# Editing a minibinder against CqsS

Let's begin with the surface the binder covered: a patch of helices and neighbouring loops, with hydrophobic side chains in the middle and charged ones around the rim. It belongs to the CAI-1 autoinducer sensor kinase/phosphatase CqsS from Anatilimnocola, and our sequence may be just one domain of that protein.

Here is the target: MSDTFESHTPLRILVVEDNKDAADSLAMLLRIQCAHTVDVAYTGLQALQVANVRRPDVILLDLGLPIMNGYQVAEAVRAMPDAEEIVIIAITGHSQPEAVDASAAAGIDLHLAKPVDIRHLLSYLSGSGLS

And here is the starting binder, 78 residues long: LKREIKREMKLALEYLAKVLNKEVKAQIKSYVDFLIEFIEEQGAYTERNLEVLKQYVKILKGYVKREAAEAAAAKKNQ

Co-folded model of the target and the binder:
Amino acid sequence: MSDTFESHTPLRILVVEDNKDAADSLAMLLRIQCAHTVDVAYTGLQALQVANVRRPDVILLDLGLPIMNGYQVAEAVRAMPDAEEIVIIAITGHSQPEAVDASAAAGIDLHLAKPVDIRHLLSYLSGSGLS
Amino acid sequence: LKREIKREMKLALEYLAKVLNKEVKAQIKSYVDFLIEFIEEQGAYTERNLEVLKQYVKILKGYVKREAAEAAAAKKNQ
Repeated sequence: MSDTFESHTPLRILVVEDNKDAADSLAMLLRIQCAHTVDVAYTGLQALQVANVRRPDVILLDLGLPIMNGYQVAEAVRAMPDAEEIVIIAITGHSQPEAVDASAAAGIDLHLAKPVDIRHLLSYLSGSGLS
Repeated sequence: LKREIKREMKLALEYLAKVLNKEVKAQIKSYVDFLIEFIEEQGAYTERNLEVLKQYVKILKGYVKREAAEAAAAKKNQ
């Protein structure tokens, strides 16, 4: 009997979401499913601070953040030294349709619509899109 | 242990139904639905998964309570 998803590539993940309960709920699921190290940031500024110190492998980034929106966060992360290796997965709400050109310009690697399809996310994290 | 897990699954879904913010509801529902499906598909009736379900119930209960308080406060400011 297994508590975890089939792939066992542990990652350092940063969840960026301004709703604390939504952020904590996703982080909790990711921690138990693949033994990932998961950090949470509730603002864009906090996300940059954590990313600079902890150097995540993957950032799960809500594009609809207040003040410093997700596109601004993605651009700032890409301006960090050796940031090309960080995978940025954008999470978009129903009221903010995905903008392919803006995402490509910001260096975003994948878009997931809210509510997040967890099976798709876990499959992507398991390595099919990370090499 | 299985009975306890099923009870917490039911509680999580009951509190989730009370969430008023549709976007937050949909987000947390996707996580809870996945966990329930995973547990049932894999037979993963474990202490760890029981604790995670209890944490989801706690999160949802707190969120519903805060939504009710915010609604009451907004009415008072009208």

Every structure and every effect on binding that I describe was computed, not measured.

The binder's second helix lay across the target's L26, L29 and I118, with salt bridges to K114 and R119 on either side. Its third helix ran along the target's D21, S25, M28 and I32. Each mutant was made from the best design so far, which I'll call the parent.

## L35F

The L35F mutant was built from the starting design, and it was predicted to be the stronger binder. Leucine, on the second helix, had only grazed the target's I32 and Q33. Phenylalanine rested against the target's L29 and I32, so the larger ring probably covered more hydrophobic surface. The binder's I28 also picked up contact with the target's A22 and S25. This mutant became the parent.

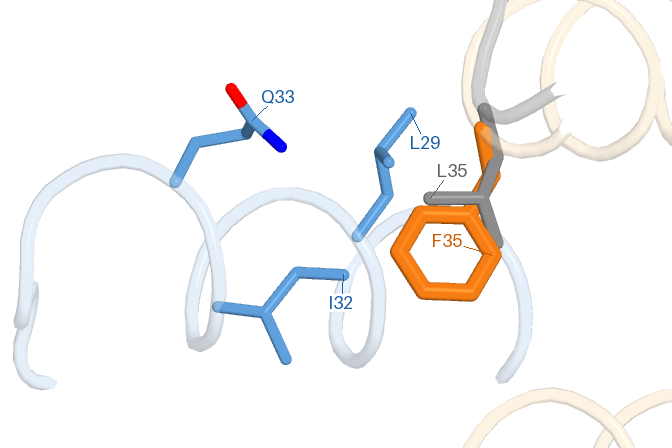
L35F beside the target's L29, I32 and Q33, with the old side chain gray, the new one orange and target residues blue. Only one of the repeated predictions is pictured each time, with dashes for its possible hydrogen bonds; only those that persist from model to model count as bonds in the text.

## Y56M

With Y56M, the modelled interaction suffered badly. This third-helix tyrosine had leaned on the target's S25 and M28 and hydrogen-bonded to the S25 backbone. With methionine, no reliable complex emerged. Perhaps a flexible chain could not replace the broad, rigid ring.

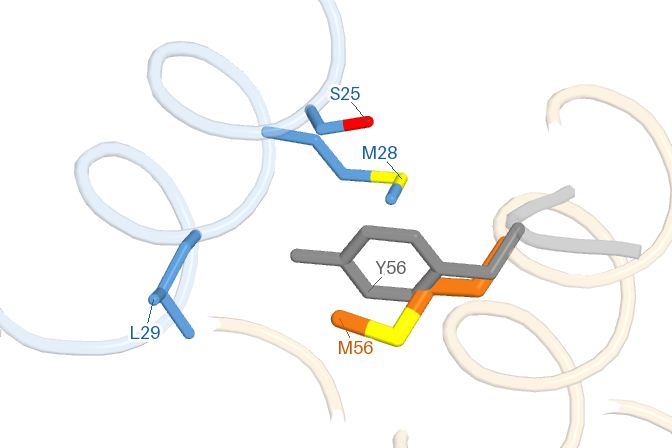
Y56M with the target's S25, M28 and L29.

## Y31N

Swapped into the parent, Y31N severely impaired predicted binding. The tyrosine had extended from the second helix to the target's S25, L26, L29 and I118, at the heart of the patch. The mutant could not be placed with confidence, and I suspect asparagine was too short to fill that space.

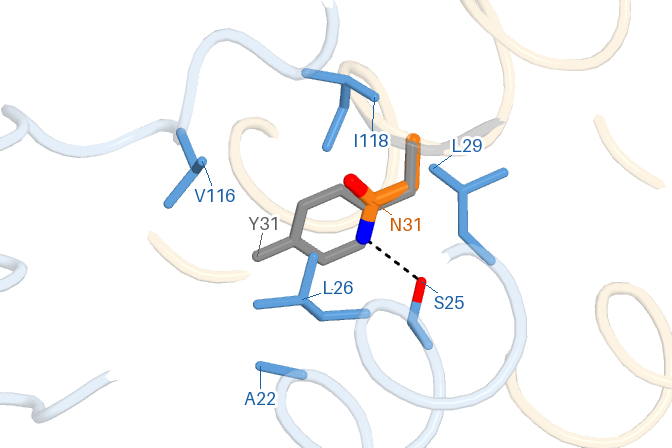
Y31N among the target's S25, L26, L29 and I118.

## Q27M

Where Q27M was made, the expected affinity was preserved. Glutamine, on the second helix, had hydrogen-bonded to the target's E17 and lain against K114. Methionine gave up the bond but touched both K114 and P115, apparently an even trade. The parent stayed.

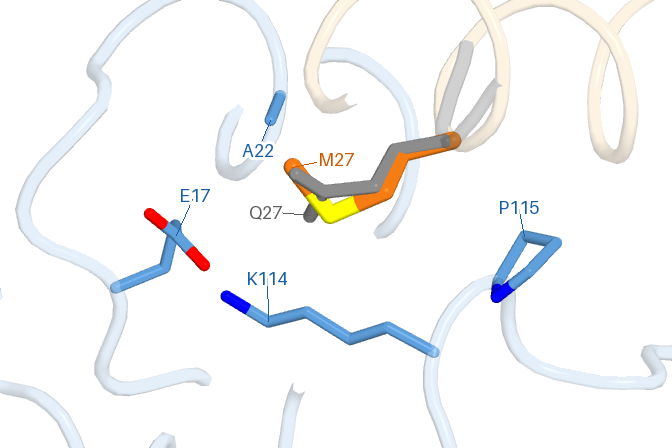
Q27M near the target's E17, K114 and P115.

## V24T

V24T left the binder no more or less sticky in the prediction. Valine had just brushed the target's N19, and the similarly shaped threonine hydrogen-bonded to it. A bond at the edge of an interface may do little more than replace one to water. The edit was not kept.

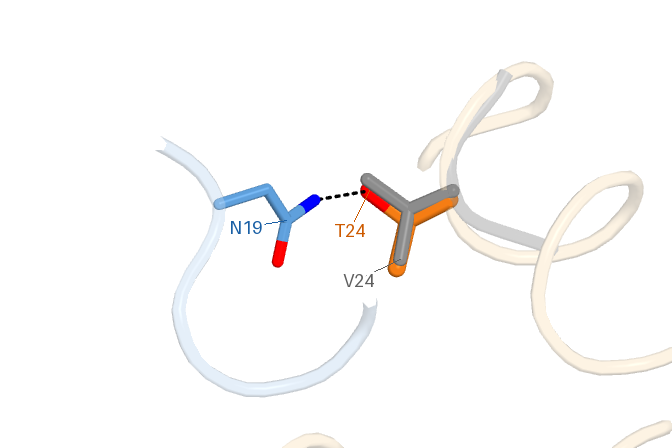
V24T beside the target's N19.

## E41D/R48A

Set against the parent, E41D/R48A came out equivalent in computed binding. The binder's E41 had formed a salt bridge with the target's R119, while R48 had skimmed the target's R31 and I32. Neither shorter replacement kept a lasting contact, so both original side chains seemed dispensable in this parent, which stayed in place.

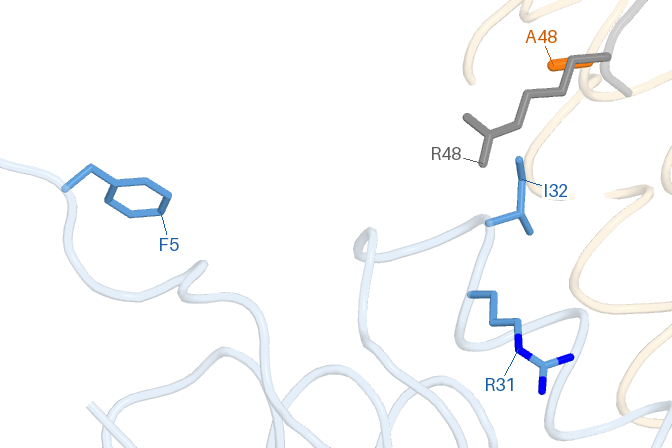
R48A near the target's F5, R31 and I32.

## R48K/Y56E

The R48K/Y56E mutant was predicted to be a far weaker binder, and it gave no dependable complex. The edits were not separated, but position 48 had just tolerated alanine, whereas position 56 had not tolerated methionine. I therefore suspect the glutamate, which replaced the ring against the target's M28 with a charge.

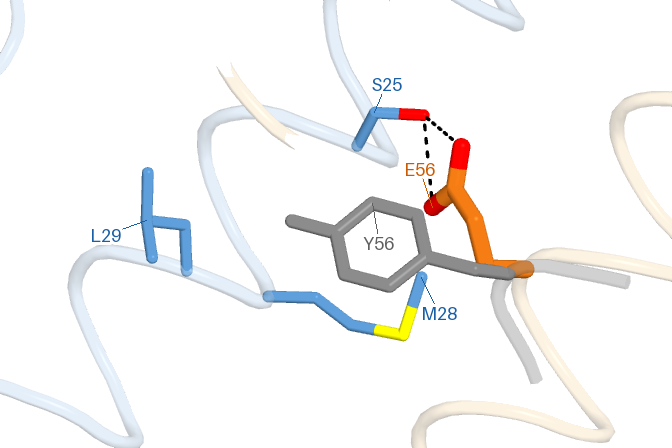
Y56E with the target's S25, M28 and L29.

## Y31Q

With Y31Q, the modelled interaction benefited. Glutamine kept the tyrosine's contacts with the target's S25, L26, L29 and I118, and added hydrogen bonds to S25 and the L26 backbone. It is one carbon longer than asparagine, which plausibly let the amide reach those partners.

The binder's Y56 lost its own bond to the S25 backbone, suggesting that its ring mattered more than its hydroxyl. The parent now carried L35F/Y31Q.

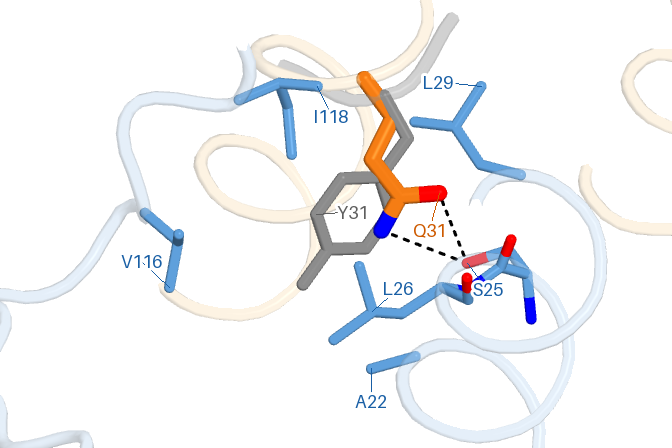
Y31Q among the target's S25, L26, L29 and I118.

## Q27N

Introducing Q27N impaired predicted binding. Both amides lay against the target's K114, so the local contacts don't explain the loss, though the binder's F35 did lose touch with the target's I32. Since methionine had been tolerated here, length may have counted for more than polarity.

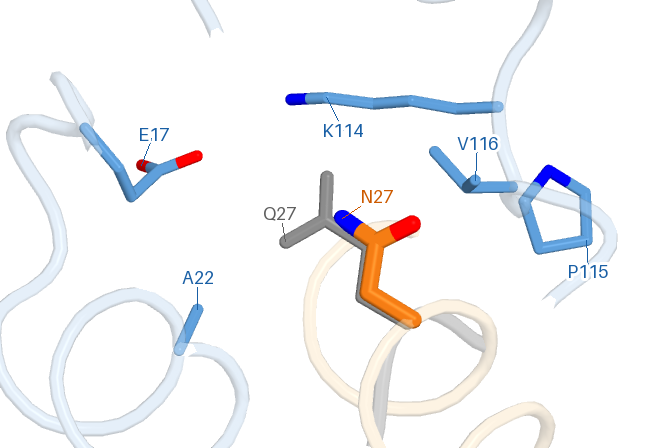
Q27N near the target's E17, K114 and P115.

## V52Y

With V52Y, the expected affinity fell steeply. Valine had sat on the third helix against the target's I32, and the tyrosine mutant found no convincing position on the target. The ring was probably too large for the gap.

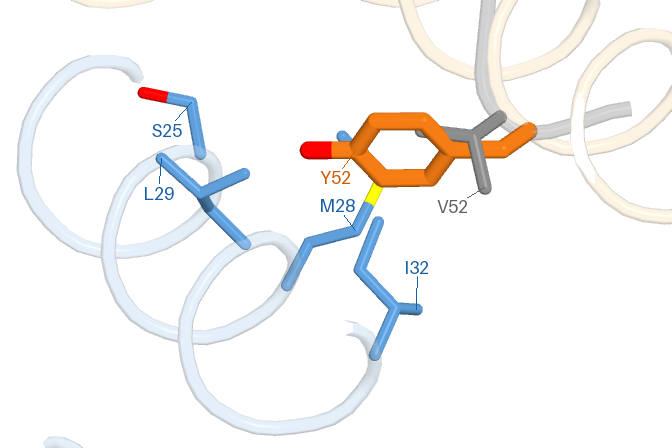
V52Y laid onto the parent's pose, with the target's M28, L29 and I32.

## R48Y

R48Y made the binder much less sticky in the prediction. In this parent, the arginine lay along the target's I32 and hydrogen-bonded to its backbone. Tyrosine yielded no trustworthy complex. Alanine had been tolerated in an earlier parent, so the trouble may have been the rigid ring more than the missing arginine.

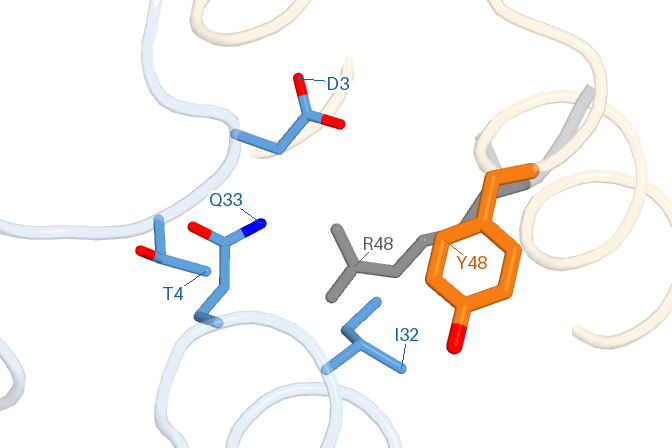
R48Y laid onto the parent's pose, with the target's D3, T4, I32 and Q33.

## V52L

Compared with the parent, V52L came out far worse in computed binding. Leucine is only one carbon larger than valine and just as hydrophobic, yet it too left the complex unresolved. Together with the tyrosine, it suggested that there was very little room beside the target's I32.

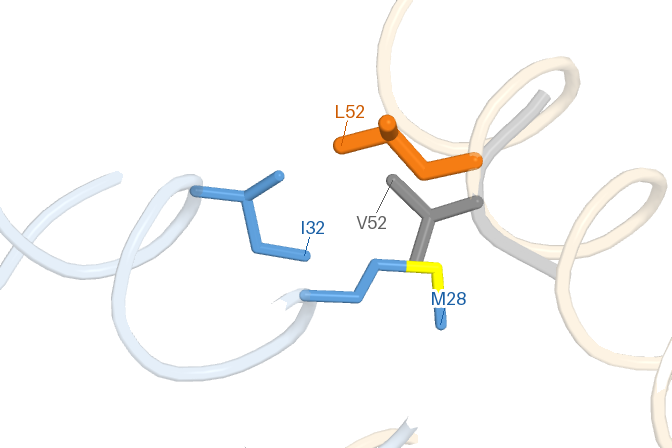
V52L laid onto the parent's pose, with the target's M28 and I32.

## S30A/F38D

The S30A/F38D mutant was predicted to bind far more weakly. Alanine removed the hydroxyl that had bonded to the backbone of the target's V116. Aspartate put a charge where phenylalanine had lightly touched the target's Q33 and R119. No credible complex resulted, and either second-helix edit could have been responsible.

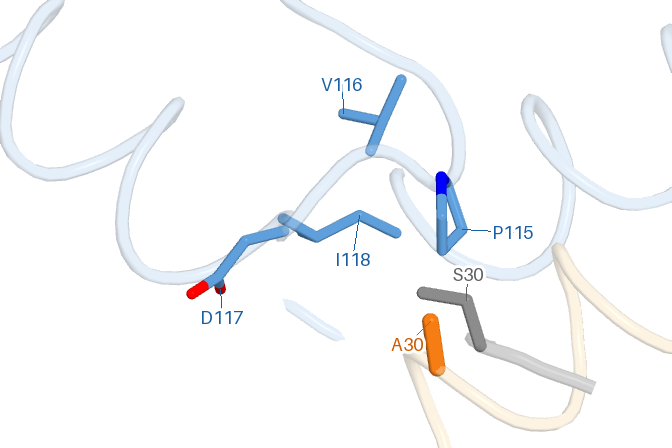
S30A beside the target's P115, V116, D117 and I118.

## F35S/Y63L

With F35S/Y63L, the modelled interaction benefited greatly. Position 35 traded a ring against the target's I32 for a hydrogen bond to Q33. At position 63, on the third helix, leucine touched the target's D21 as tyrosine had.

The binder's N49 also gained a hydrogen bond to the target's Q33, and F38 settled against that same residue. Phenylalanine had beaten leucine at 35, but a small polar side chain may have let the binder close around Q33. Neither edit was tried alone, so the credit goes to the pair. Both passed into the new parent.

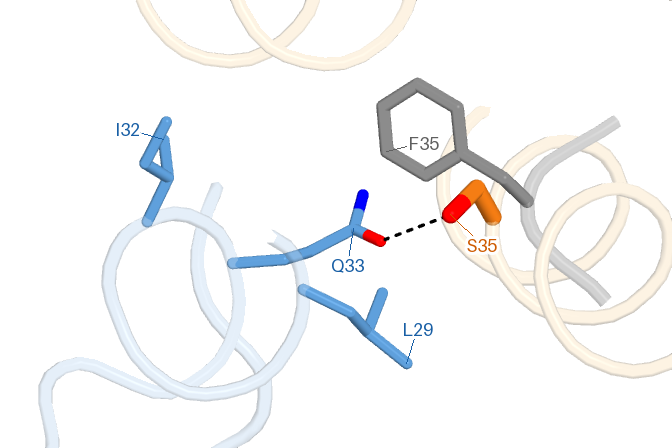
F35S with the target's L29, I32 and Q33.

## I5S/S35F

Putting I5S/S35F into that parent severely impaired predicted binding. Restoring phenylalanine removed the serine's bond to the target's Q33, and no secure pose was found. The binder's I5, on the first helix, had made no lasting target contact, but serine there might have loosened the fold. So we cannot blame position 35 alone.

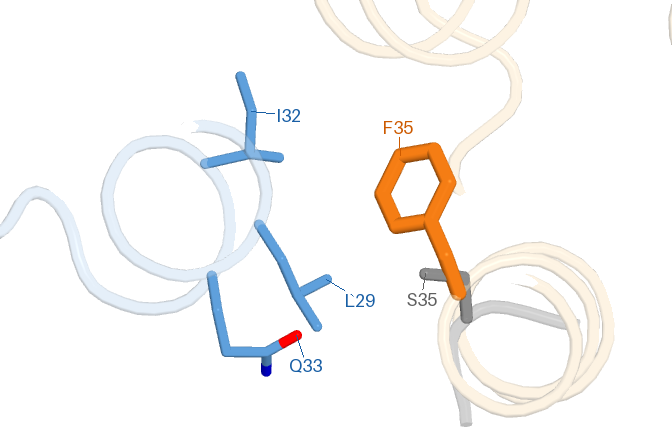
S35F with the target's L29, I32 and Q33.

## K61R

Where K61R was made, the expected affinity dropped sharply. Neither lysine nor arginine at this third-helix position made a persistent contact with the target, yet the binder took up a different pose. The contacts don't explain why.

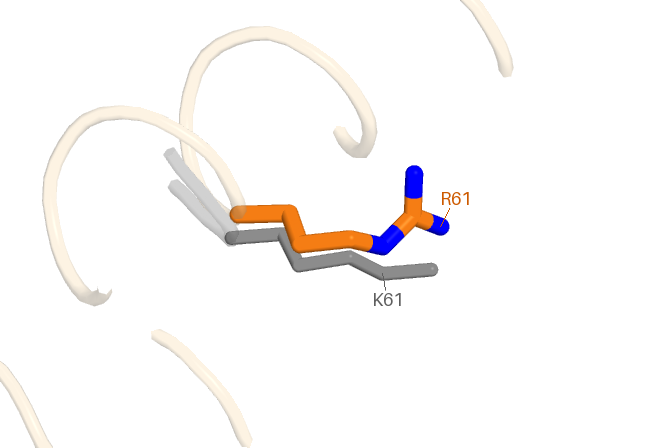
K61R with the old binder laid onto the new pose, where no target residue is close enough to be drawn.

## F38D

F38D on its own made the binder far less sticky in the prediction. By now the phenylalanine nestled among the target's D3, T4, F5 and Q33, and aspartate gave no reliable complex. It probably both emptied that space and brought a negative charge near D3. The edit was damaging enough alone, at least in this parent.

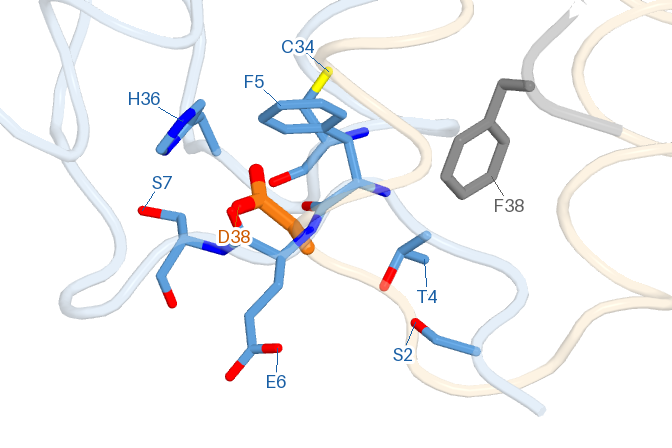
F38D laid onto the parent's pose, with the target's S2, T4, F5 and E6.

## What this target wants from a binder

The best design was the F35S/Y63L mutant, which differed from the start by Y31Q/L35S/Y63L. It was predicted to bind far better than the starting design, with a confidently modelled interface.

Here is its sequence: LKREIKREMKLALEYLAKVLNKEVKAQIKSQVDFSIEFIEEQGAYTERNLEVLKQYVKILKGLVKREAAEAAAAKKNQ

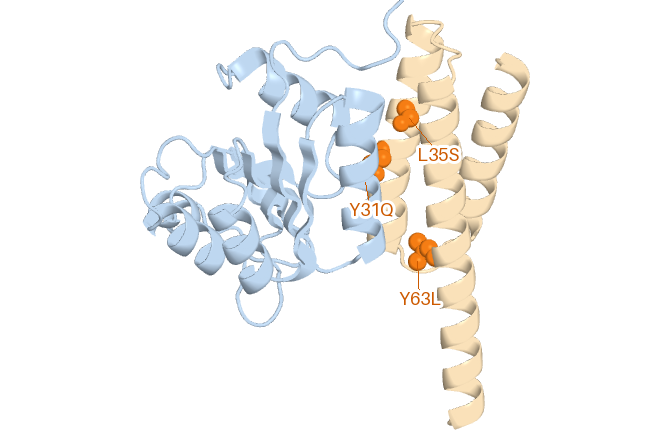
The whole final complex, with the target pale blue, the binder pale orange and the side chains that differ from the start as orange spheres.

So what did the predictions favor? On the binder's second helix, they favored glutamine at 31, long enough to lie against the target's L29 and I118 while bonding to S25 and the L26 backbone. They favored phenylalanine at 38, against the target's N-terminal loop, and serine at 35, facing the target's Q33, in combination with leucine at 63. On the third helix, they favored a compact valine at 52 and tyrosine at 56, both against the target's M28.

Other contacts were present but never tested singly. The binder's F34 covered the target's F5, L29, I118 and L122, and its S30 bonded to the V116 backbone. Around the rim, the binder's E23 paired with the target's K114, E37 and E41 with R119, R48 with D3, and R66 with D21.

Methionine at 27 and threonine at 24 made no predicted difference. The predictions argued against asparagine at 27 or 31, aspartate at 38, tyrosine at 48, extra bulk at 52, losing the ring at 56 and, for reasons unknown, arginine at 61.